# Substitutions in a minibinder directed at a DUF2442 domain-containing protein

The target was a DUF2442 domain-containing protein from Prevotellaceae, possibly a single domain of it: MKIKRIWFADDRIYGETDDGRVLWQSLLYYKRLKNATHEQREDYEIDDEGIYWPLLDEDVSFESFEYEDPEPTGISLIFLSHPELNAVEIGKRLGISQGLMTQYVNGTKKPSAECEREILQEIKNTANELQLVCV

The starting design was a minibinder of 63 residues: RLTRPEAHARARLYRIFLRAMKEILPDVSEEEIARMFREDAEELMRLGLTPEEIYELYRERYG

The site on the target was strongly acidic. The binder's N-terminal loop and the start of helix 1 lay against target Y29, Y67, D69, N106 and T108. Further along, helix 1 met target D47, E49, Y52, D57 and D59, while helix 2 reached target D48 and E49.

All structures and changes in binding were computed, and none was measured in the laboratory. Each candidate was made from, and compared with, the best design at that point, termed the parent. Substituted residues always belong to the binder.

## L2K + R38D

The backbone of binder L2, in the N-terminal loop, hydrogen-bonded to target Y67, and R38 in helix 2 formed a salt bridge with target E49. Under L2K + R38D, predicted affinity went down. The candidate could not be placed reliably on the target. Repulsion between the new aspartate and target E49 was a plausible cause, but the two substitutions were not separated.

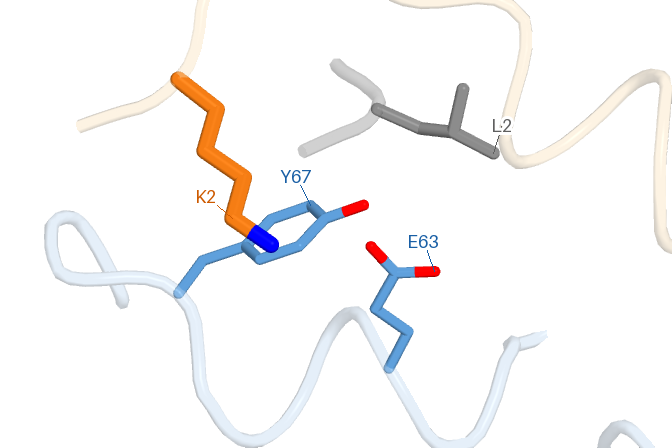
L2K laid onto the parent's pose, with the old side chain gray, the new one orange, and target E63 and Y67 blue. The close-ups each come from a single predicted structure, whose polar contacts are dashed; only those that persist from model to model count as bonds in the text.

## R4D + R12K

In helix 1, binder R4 hydrogen-bonded to target Q25, rested against Y29 and Y67, and engaged both the backbone and the carboxylate of D69. Binder R12 paired with target D57. Once the binder acquired R4D + R12K, the complex was predicted to be less stable. No dependable binding geometry emerged. R4D was the likelier cause, since it reversed a charge beside an acid, whereas R12K conserved one.

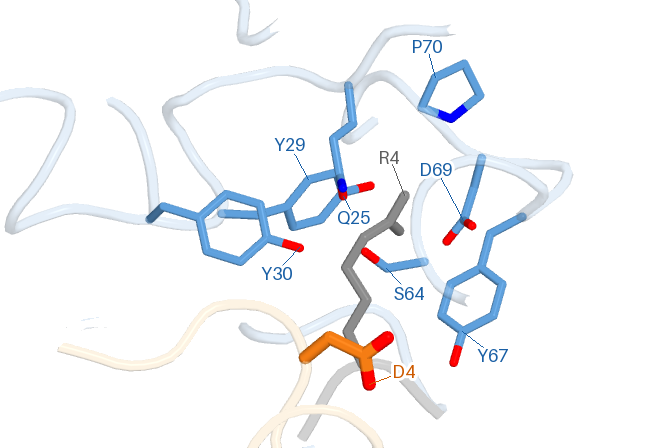
R4D superimposed on the parent's pose, with target residues including Q25, Y29, Y67 and D69.

## Y14F

Binder Y14, in helix 1, lay against target D47 and E49. The Y14F candidate represented no predicted change from the parent, which was retained. Phenylalanine only grazed those acids, and binder A34 lost its contact with target D48, suggesting that neither the hydroxyl nor this packing contributed much.

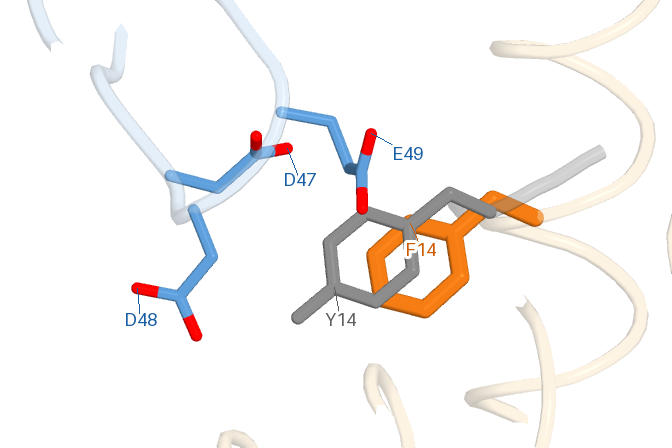
Y14F with target D47, D48 and E49.

## R1M

The binder's first residue, R1, rested on target Y67. With the parent as the baseline, R1M left computed affinity about level and was not adopted. Methionine kept the Y67 contact and also reached target E63, so a long side chain appeared to serve here without a positive charge.

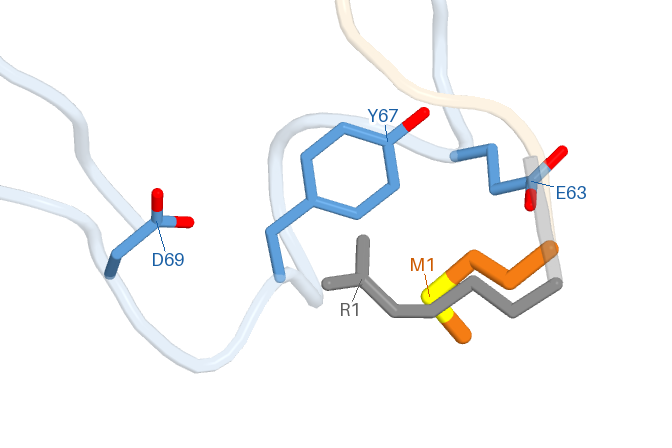
R1M with target E63, Y67 and D69.

## R15M

Binder R15, in helix 1, lay against target Y52 and formed a salt bridge with D59. When R15M was made, the binder was predicted to bind worse. Its position on the target was uncertain. Methionine offered a long, flexible side chain but no charge, which pointed to loss of the salt bridge as the cause.

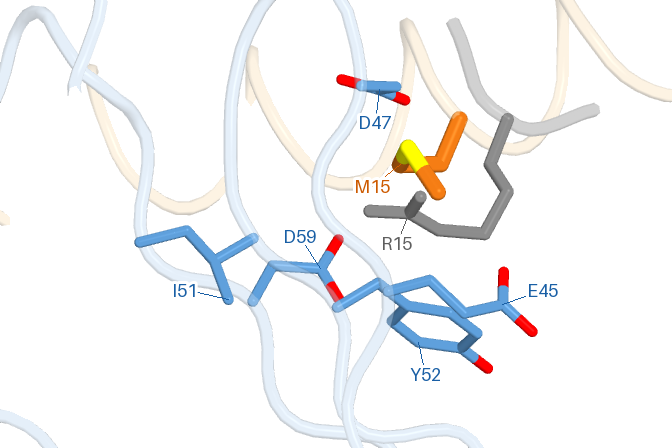
R15M with target E45, D47, I51, Y52 and D59.

## R15D

Aspartate next replaced the same arginine, reversing the charge beside target Y52 and D59. Under R15D, modelled affinity fell. New contacts could not be assigned with confidence, but a short acidic side chain would be expected to forfeit the salt bridge and might repel the target's nearby carboxylates.

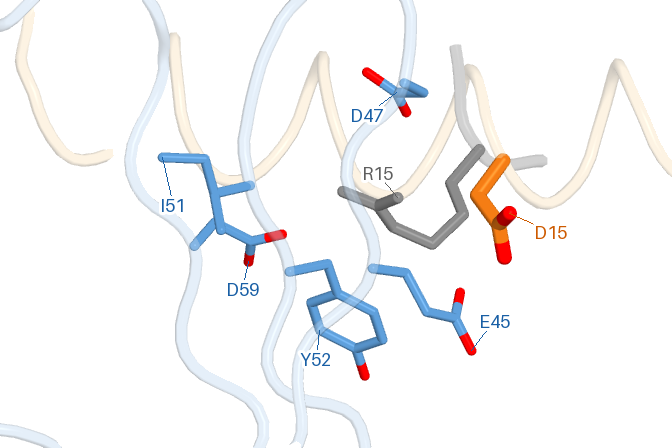
R15D with target E45, D47, I51, Y52 and D59.

## L2P

Binder L2 held target Y67 through a main-chain hydrogen bond. With L2P in the binder, the complex was predicted to be about as stable as before, and the parent stood. Proline preserved that bond and touched target E63, while binder A11 shifted its contact from target D59 to S61. An interaction made by the backbone presumably depended little on the side chain.

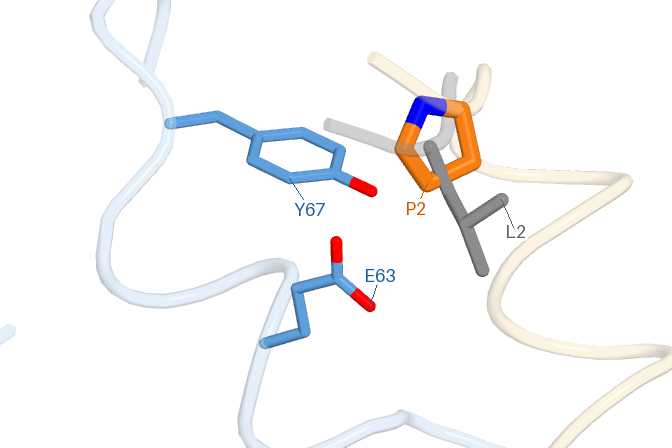
L2P with target E63 and Y67.

## R38H

This candidate placed histidine at binder R38, the helix 2 partner of target E49. In the predictions, R38H amounted to no real change from the parent and was not carried forward. A hydrogen bond to E49 replaced the salt bridge, and binder A11 lost contact with target D59. A polar partner for E49 seemed sufficient, even without a full charge.

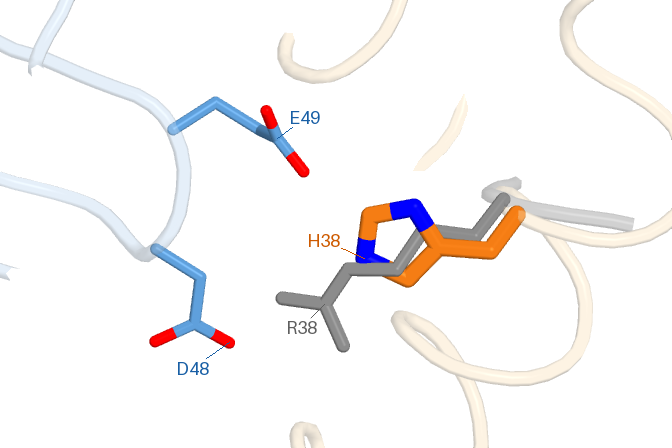
R38H with target D48 and E49.

## R15Y

R15Y put an aromatic ring where arginine had contacted target Y52 and D59. Relative to the parent, it lowered predicted affinity. The modelled arrangement was too uncertain to interpret. Tyrosine can stack and donate a hydrogen bond, but these abilities apparently did not replace a positive charge beside D59.

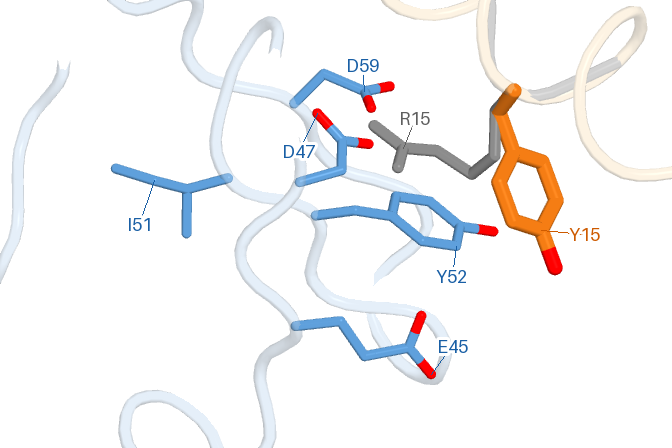
R15Y laid onto the parent's pose, with target E45, D47, I51, Y52 and D59.

## A11N

Binder A11, a small residue in helix 1, touched target D59. When A11N was made, the binder was expected to bind about equally well, and alanine was kept. The candidate had no well-defined placement, however, so the apparent tolerance was doubtful and could not be explained by contacts.

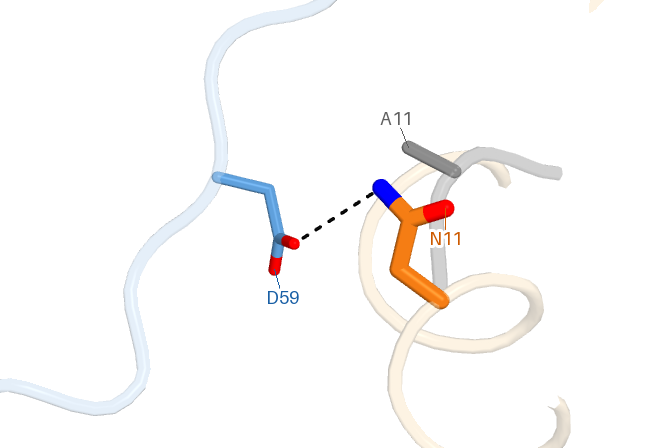
A11N with target D59.

## R15L

Leucine, branched and hydrophobic, replaced the binder arginine that lay on target Y52 and paired with D59. Under R15L, computed affinity declined. No trustworthy picture of the complex was obtained. As with methionine, the likely lesson was that a nonpolar side chain could not satisfy this acidic patch.

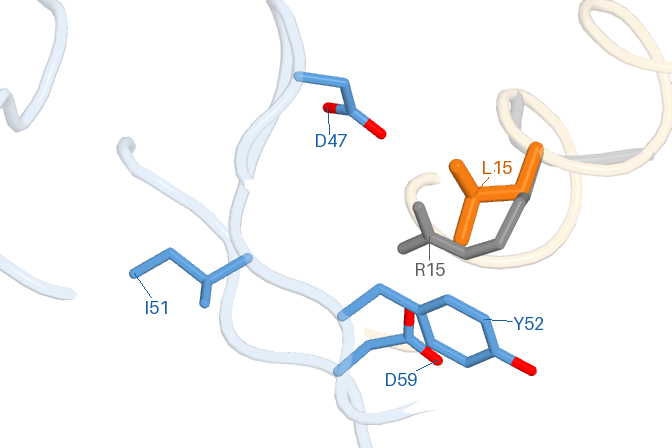
R15L superimposed on the parent's pose, with target D47, I51, Y52 and D59.

## R15M + E31D

This candidate altered both R15, the partner of target Y52 and D59, and E31, a helix 2 residue that only brushed target D48. After the binder acquired R15M + E31D, the modelled complex was less stable. Its geometry was unresolved. R15M alone had already been unfavorable, and shortening the acid at position 31 evidently did not rescue it.

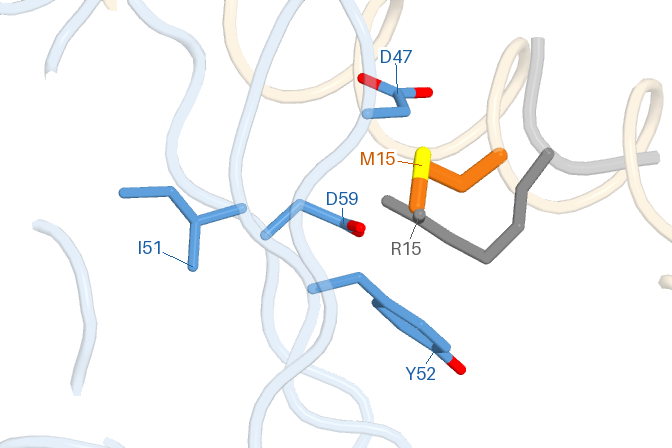
R15M in the double substitution, with target D47, I51, Y52 and D59.

## R1K

R1K conserved the positive charge of the binder's terminal residue, which leaned on target Y67. The prediction registered no appreciable change from the parent, and the substitution was set aside. Lysine maintained the Y67 contact, as methionine had, consistent with packing that several long side chains could supply.

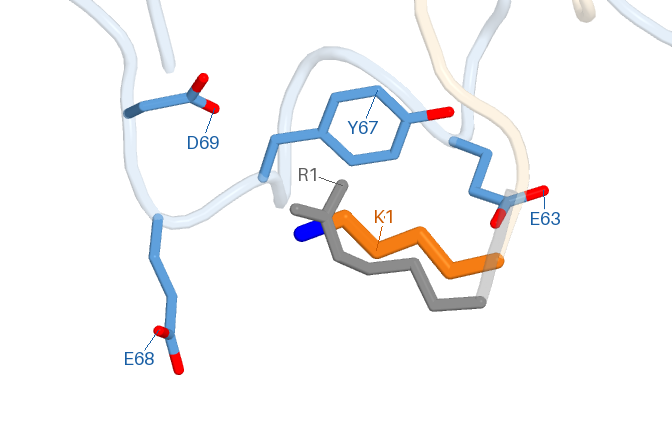
R1K with target E63, Y67, E68 and D69.

## T3S

Binder T3, in the loop just before helix 1, sat against target T108. With the parent as the baseline, T3S raised predicted affinity, and this candidate became the new parent.

Serine only skimmed target N106 and T108. Binder H8 moved its packing from target D59 to D57, binder R4 lost its hydrogen bond to the backbone of target D69, and binder Y14 left target D47. Removing a methyl group may have let the helix settle differently, although the contacts did not clearly explain the gain.

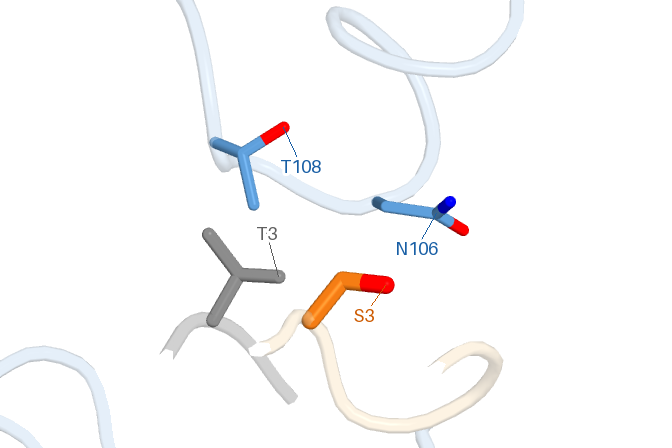
T3S with target N106 and T108.

## L2K + R15N

In the new parent, binder L2 retained its backbone bond to target Y67, and binder R15 lay on target Y52 while bridging to D57 and D59. When L2K + R15N was made, the binder was predicted to bind far worse. It could not be positioned with confidence. Loss of the arginine's charge fitted the earlier results at position 15, although a contribution from L2K could not be excluded.

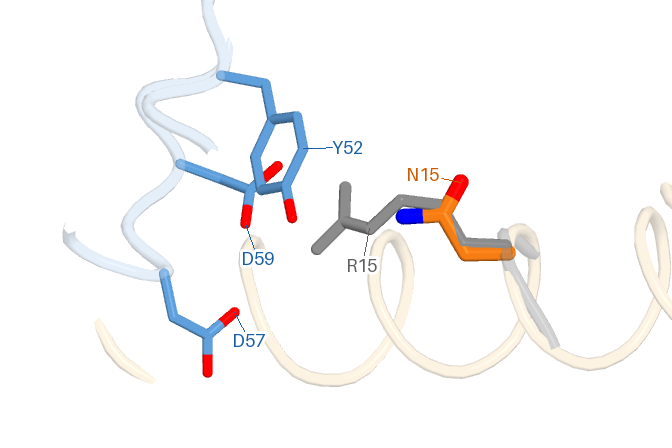
R15N laid onto the parent's pose, with target Y52, D57 and D59.

## R4F + A11Y

Binder R4 now hydrogen-bonded to target Q25, Y30 and the S64 backbone, lay among Y29, Y30 and Y67, and paired with D69. Binder A11 touched target D59. Under R4F + A11Y, predicted affinity dropped sharply. No reliable binding mode was found. Phenylalanine could not reproduce arginine's polar bonds, and tyrosine may have been too bulky at position 11; either or both could have been responsible.

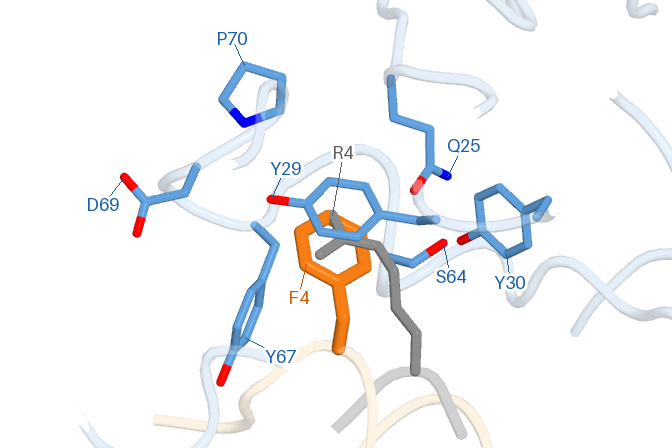
R4F with target residues including Q25, Y29, Y30, S64, Y67 and D69.

## R1M + R12A

This candidate removed two binder arginines: R1, which rested on target Y67, and R12, which formed a salt bridge with target D57. With R1M + R12A in place, the complex was computed to be about as stable as before, so the parent was unchanged. Methionine kept the Y67 contact, alanine made no persistent contact, and binder H8 regained its packing against target D59. The R12 salt bridge thus appeared dispensable, which added to the suspicion that R4D had caused the earlier loss with R12K.

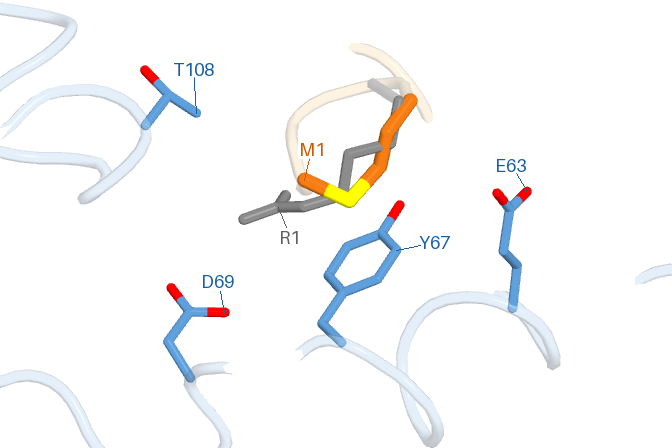
R1M with target E63, Y67, D69 and T108.

## A7S + H8N

In helix 1, binder A7 scarcely reached target S61. Its neighbor H8 lay against target D57 and E58 and hydrogen-bonded to D59 and the D57 backbone. The A7S + H8N candidate represented a large predicted improvement on the parent, and both substitutions were kept.

The binder shifted on the target. Its S7 hydrogen-bonded to target S61 and E63, while its N8 bonded to target Y30 and to the side chain and backbone of S61, and rested against V60. Binder S3 gained a backbone bond to target Y67. Binder R4 recovered its bond to the backbone of target D69 but left Y30, and binder A11 exchanged target D59 for E49. Compact polar side chains probably suited the hydrogen-bonding groups around target S61, though neither substitution was tested alone.

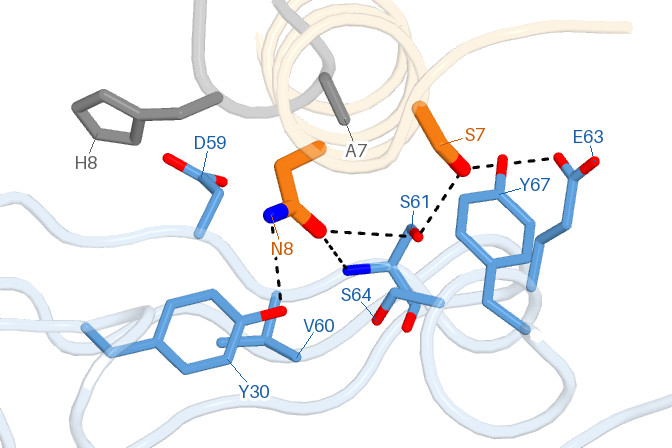
A7S and H8N with target residues including Y30, D59, V60, S61 and E63.

## The resulting design and the preferences of the target

The best design overall carried T3S + A7S + H8N, had a confidently modelled interface, and was predicted to bind far better than the starting design: RLSRPESNARARLYRIFLRAMKEILPDVSEEEIARMFREDAEELMRLGLTPEEIYELYRERYG

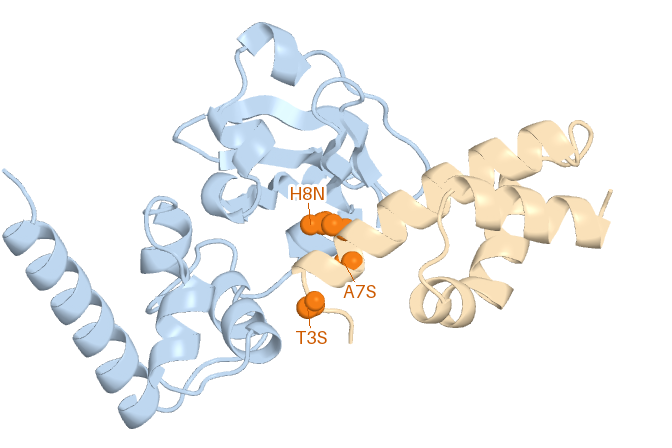
The whole final complex, with the target pale blue, the binder pale orange, and the side chains that differ from the start as orange spheres.

The predictions favored a polar, positively charged face on helix 1, with arginine at binder positions 4 and 15. Both arginines combined packing against target tyrosine with a salt bridge, R4 to target D69 and R15 to target D59. The evidence was firmest at position 15, where methionine, leucine, tyrosine and aspartate each lowered predicted affinity. Position 4 was changed only alongside other substitutions.

Between these anchors, the predictions favored small hydrogen-bonding residues: serine at binder position 7 together with asparagine at 8, facing target Y30, S61 and E63. Serine was also preferred to threonine at position 3, in the loop whose backbone held target Y67. Binder positions 1, 2, 12, 14 and 38 each tolerated at least one replacement, so a modelled contact, even a salt bridge, did not always mark an essential residue.

The changes to avoid, on these predictions, were those that removed either anchoring arginine. Paired substitutions argued more tentatively against acidic side chains facing target D69 or E49, lysine at binder position 2, and a bulky ring at binder position 11.